Designing a nanobody against FliW

The target is the flagellar assembly factor FliW from Aneurinibacillus.

Target sequence: MMRTLQTSLFGEITYSTEEIYVFEEGIPGFSNLKEFIFLKVEDSPFTVMHAVAEDTYFFLIDPFERYGKYEFSLNQSAREKLGAEKREDILCYAIVVLREPLMDSTANLSAPIIINRETRRGLQFILEQSPYSVRTPLFRVEKTAEQEAEKR

Starting nanobody, numbered sequentially along the chain: QVQLVESGGGLVQAGGSLRLSCAASGFTGIILSMRWYRQAPGKEREWVAAIRVFDDKTYYADSVKGRFTISRDNAKNTVYLQMNSLKPEDTAVYYCNVRVLFPPSGQYDYWGQGTQVTVSA

All structures and changes in binding described here are computed predictions, not measurements.

Round 1 tries L32->I in CDR1. The starting design, our first reference, cannot be placed reliably on FliW, so L32 has no known partners. The variant ranks worse. Its placement is just as uncertain, leaving no contacts to explain the result.

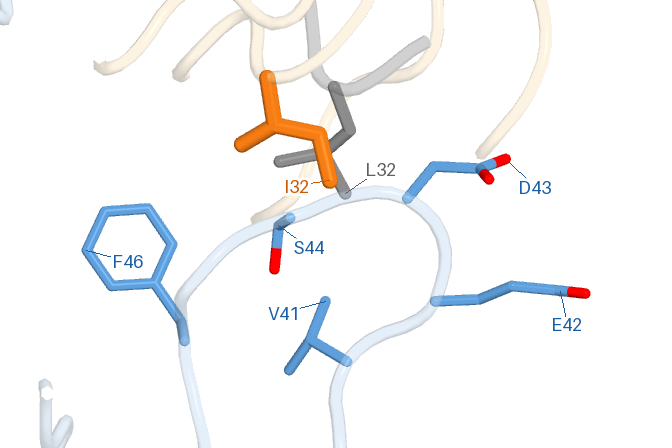
L32->I near target V41, D43 and F46, with the old side chain gray, the new one orange and target residues blue. In every panel, a dashed line is a polar contact in that particular model; the text goes by what most predictions agree on, which may be fewer bonds.

Round 2 makes F54->V in CDR2, where contacts are likewise unknown. This underperforms in silico, and with the complex still unsettled, the cause is unclear.

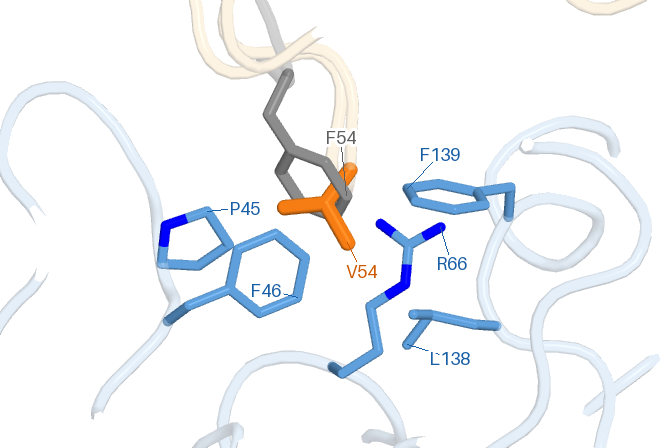
F54->V near target P45, F46 and F139.

In round 3, the mutation is P103->L in CDR3, again without known partners. It ranks better and becomes the reference. A pose now emerges, with L103 against target F59. Leucine probably gives the loop a hydrophobic foothold, though releasing proline's backbone constraint may also help.

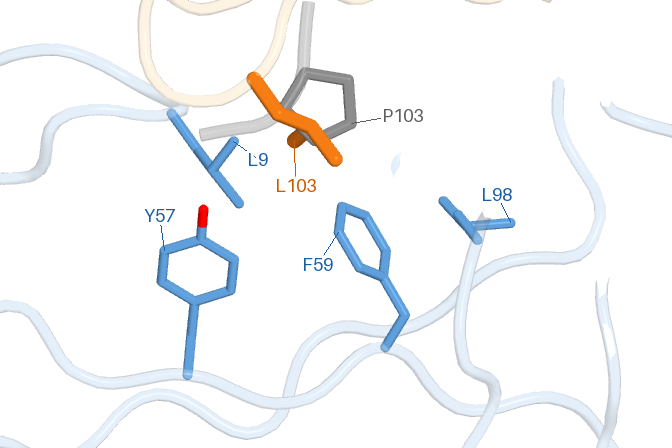
P103->L near target Y57, F59 and L98.

Round 4 combines T28->Y, I31->L, F54->I and P104->I. Binder T28 and I31 graze target E100 and L102, respectively. F54 rests against target P45, F46, R66, L138 and F139, and the P104 backbone hydrogen-bonds to target S8. The combination ranks far worse. The pose becomes unreliable, and no single mutation can be blamed.

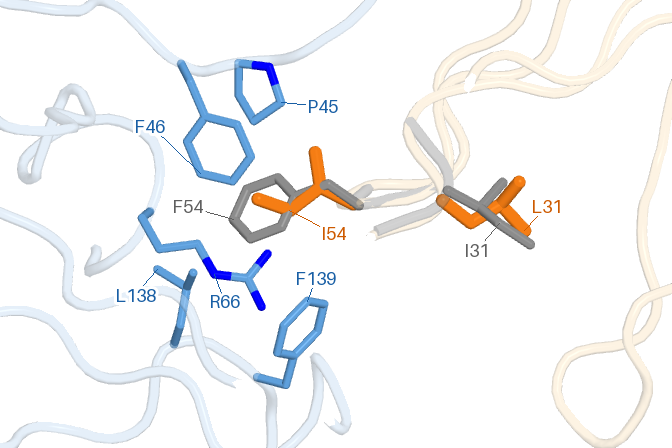
F54->I and I31->L, laid onto the earlier pose, with target P45, F46 and F139.

Round 5 tests G106->N in CDR3, where glycine brushes target S8 and L9. The variant underperforms by a wide margin in silico and has no dependable placement. The loop may need a backbone shape that glycine adopts most easily, or lack room for a side chain.

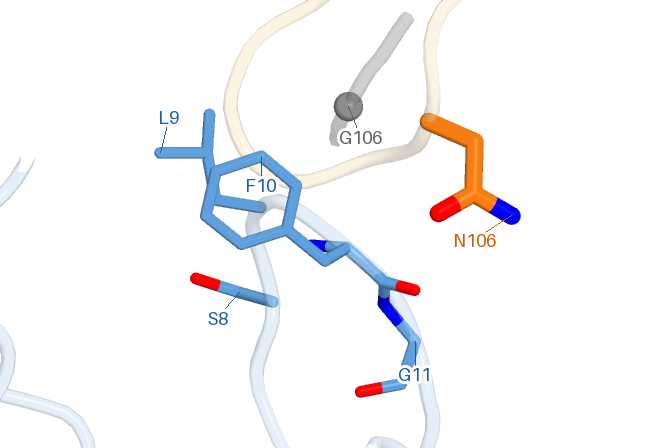
G106->N near target S8, L9 and F10.

Round 6 pairs D55->E in CDR2 with Q107->I in CDR3. D55 lightly contacts target R66, and Q107 skims target L9, F10, V41 and E42. The pair outperforms the reference in silico and is kept. E55 finds no consistent partner, but I107 lies against target F10 and forms a backbone-to-backbone hydrogen bond with L9. Binder R52 also trades its contacts with target S44 and P45 for a salt bridge to D43. Isoleucine's hydrophobicity and liking for extended backbones plausibly suit this site, although neither mutation is tested alone.

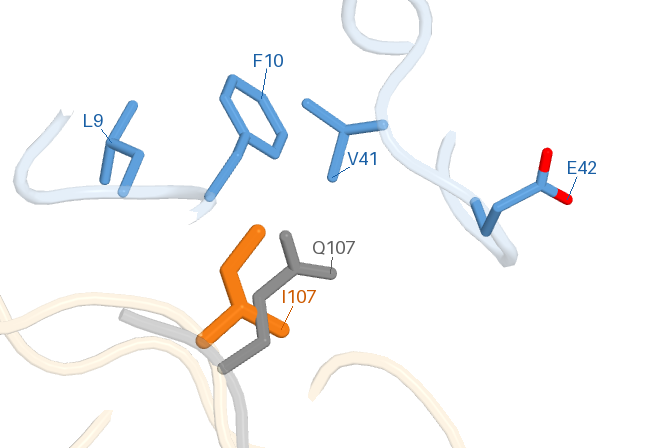
Q107->I near target L9, F10 and V41.

Round 7 tries G106->V, with the glycine still just reaching target S8 and L9. It ranks far worse, and the pose is no longer trustworthy. Both a polar and a hydrophobic replacement have now cost heavily, which suggests that glycine's size or flexibility is what matters.

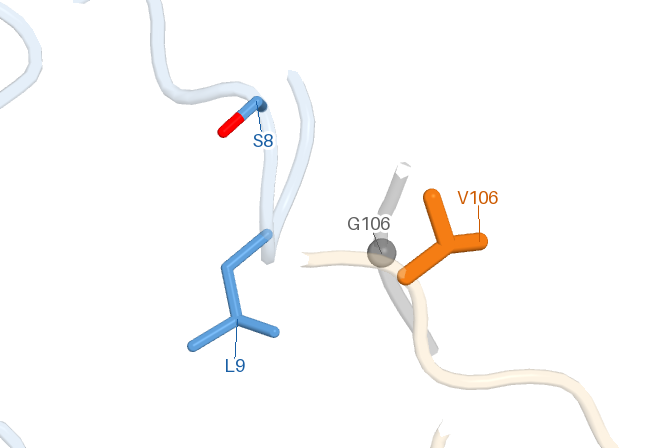
G106->V near target S8 and L9.

In round 8, L103->I alters the residue lying against target F59. The ranking is about the same, so leucine stays. Isoleucine keeps F59 and adds target L98, suggesting that this patch accepts either hydrophobic shape.

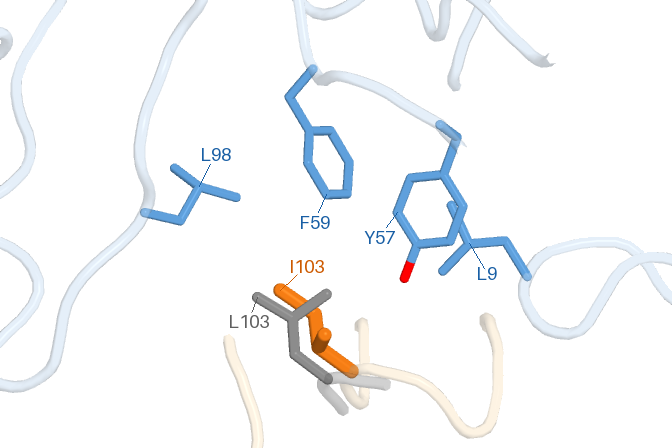
L103->I near target F59 and L98.

Round 9 brings two CDR1 mutations, I30->F and L32->A. I30 nestles against target L98 and L102, while L32 only skirts the target stretch V41 to S44. Together they underperform heavily in silico. No reliable complex remains to show whether added bulk at 30 or lost bulk at 32 is responsible.

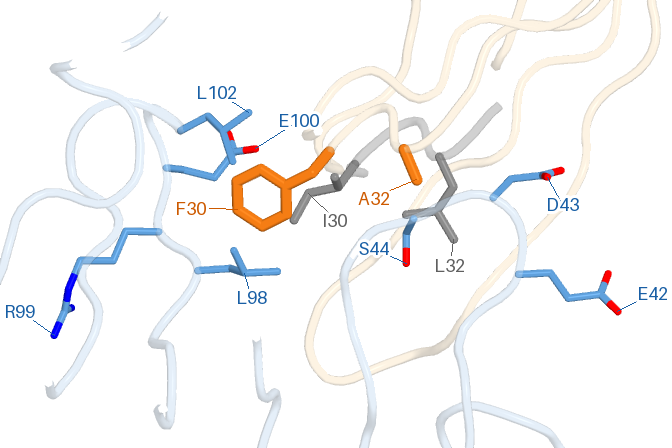
I30->F and L32->A near target D43, L98 and L102.

Round 10 makes G29->D in CDR1, at a glycine in faint contact with target E100. The design ranks worse. Aspartate holds no lasting contact with FliW, perhaps because its negative charge is repelled by E100.

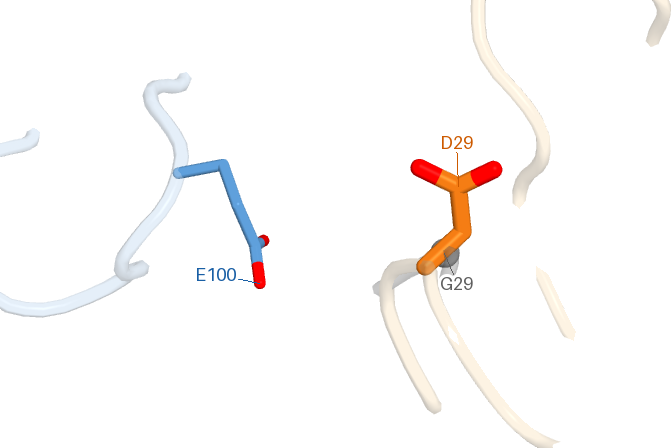
G29->D near target E100.

Round 11 returns to F54->V, with the phenylalanine now against target P45, F46, L98, L102, L138 and F139. The variant ranks better and is carried forward. Valine retains just P45, F46 and F139, so the contacts alone do not explain the gain. A compact hydrophobic group may fit this pose more comfortably. The same mutation ranked worse in round 2, before a pose had emerged, so its value seems to depend on the rest of the binder.

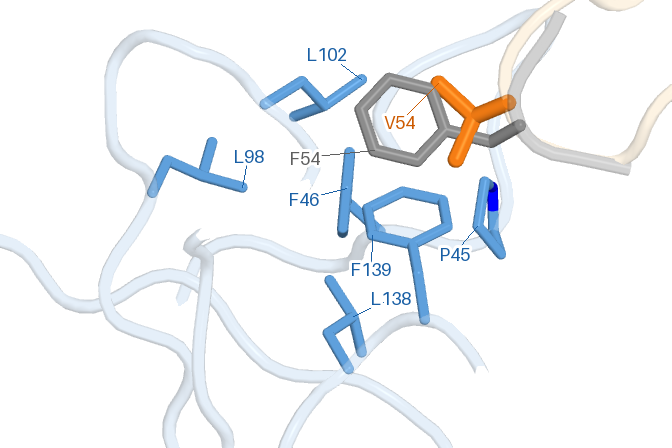
F54->V near target P45, F46 and F139.

Round 12 tests L32->Y, where leucine still sits at the fringe of target V41 to S44. Tyrosine ranks far worse and leaves the placement uncertain. Every variant replacing L32 has underperformed, so this leucine may shape CDR1 in a way its slight target contacts do not reveal.

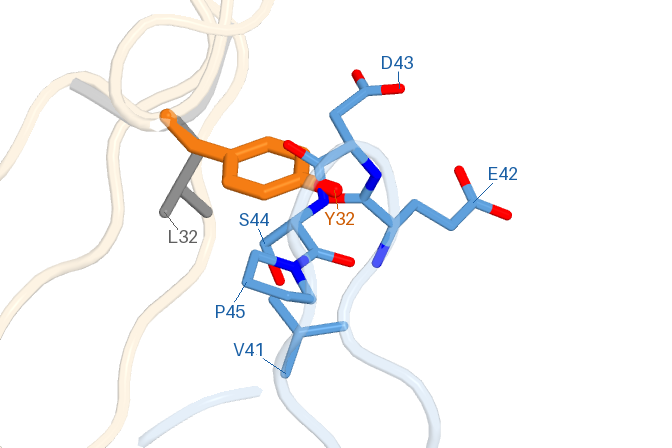
L32->Y, laid onto the earlier pose, with target V41 to P45.

Round 13 joins I30->F with R35->K. I30 contacts target L98 and L102, and R35 forms a salt bridge with target D43. This design outperforms the reference in silico and replaces it. F30 lies along target R99, E100 and L102, while K35 preserves the salt bridge. Either mutation could supply the gain. That F30 is tolerated here casts suspicion on L32->A in round 9, though the background differs.

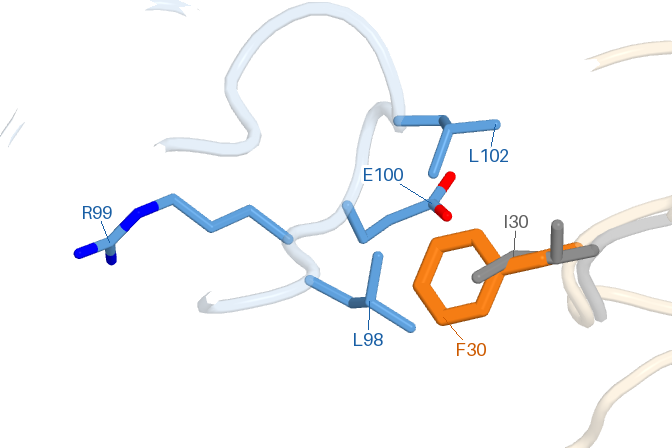
I30->F near target R99, E100 and L102.

In round 14, R52->Y replaces a CDR2 arginine that leans on target D43 and forms a salt bridge with it. The ranking is essentially unchanged, and arginine stays. Tyrosine keeps the contact without the salt bridge. That charge pair may be dispensable because binder K35 and R99 already engage D43.

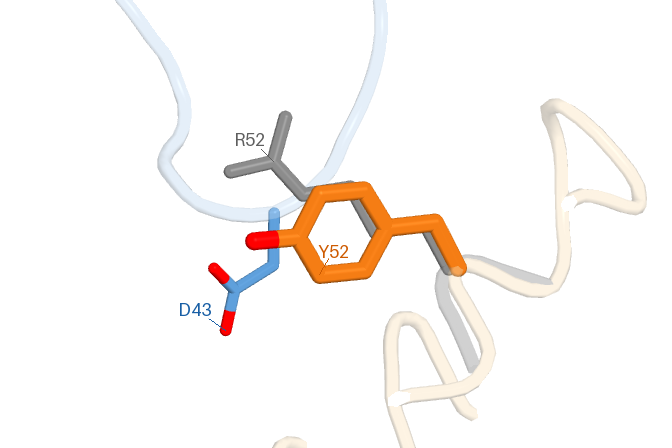
R52->Y near target D43.

Round 15 tries P104->G, at the proline whose backbone hydrogen-bonds to target S8. It ranks about level with the reference and is not kept. Glycine loses that bond and only grazes target Y57, so neither the bond nor the proline ring appears essential.

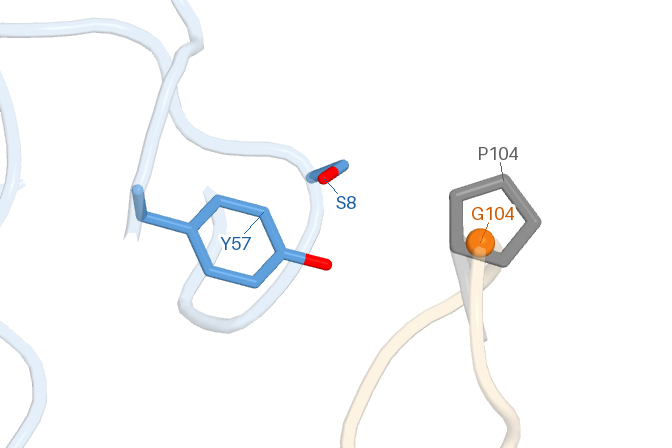
P104->G near target S8 and Y57.

Round 16 combines F30->I, R99->K, P104->G and S105->N. Binder F30 contacts target R99, E100 and L102, and binder R99 has a salt bridge to target D43. P104 hydrogen-bonds to target S8, which S105 brushes. The set ranks better and becomes the reference. I30 retains target E100 and L102, and K99 sits snugly against D43 with the salt bridge intact. G104 grazes target Y57, and N105 grazes S8 and L9. Binder L103 leaves target F59 and gains target R99, while binder S33 loses its hydrogen bond to D43. The loops may settle better as a whole, but the gain cannot be assigned to one mutation.

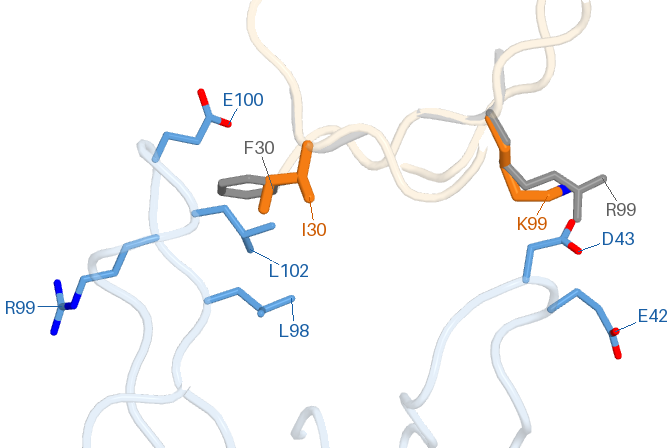
F30->I and R99->K near target D43, E100 and L102.

This design is the best overall, ranking far better than the start, with a confidently predicted interface. It carries R35->K, F54->V, D55->E, R99->K, P103->L, P104->G, S105->N and Q107->I.

Final sequence: QVQLVESGGGLVQAGGSLRLSCAASGFTGIILSMKWYRQAPGKEREWVAAIRVVEDKTYYADSVKGRFTISRDNAKNTVYLQMNSLKPEDTAVYYCNVKVLFLGNGIYDYWGQGTQVTVSA

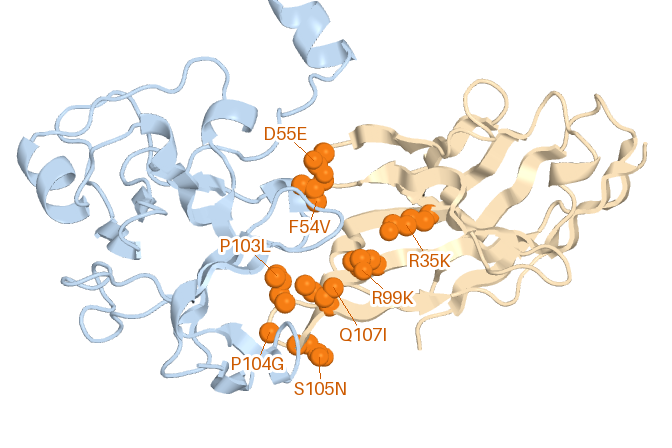
The final complex, with FliW pale blue, the nanobody pale orange and side chains that differ from the start as orange spheres.

The predictions favor a binder that surrounds target D43 with positive charge. Binder K35 and K99 form the salt bridges, with S33 and R52 alongside, and position 52 tolerates tyrosine.

They also favor moderately sized hydrophobic side chains around that charged center. Binder V54 meets target P45, F46 and F139, with E55 also against P45. In CDR3, L101 covers target F59, and L103 meets target L98 and R99. I107 contacts target F10 and V41 while pairing its backbone with L9. In CDR1, position 30 lies against target E100 and L102 and appears to accept isoleucine or phenylalanine.

The predictions disfavor replacing binder G106 or L32, although both make only light contact, and placing an acidic side chain at binder position 29, beside target E100.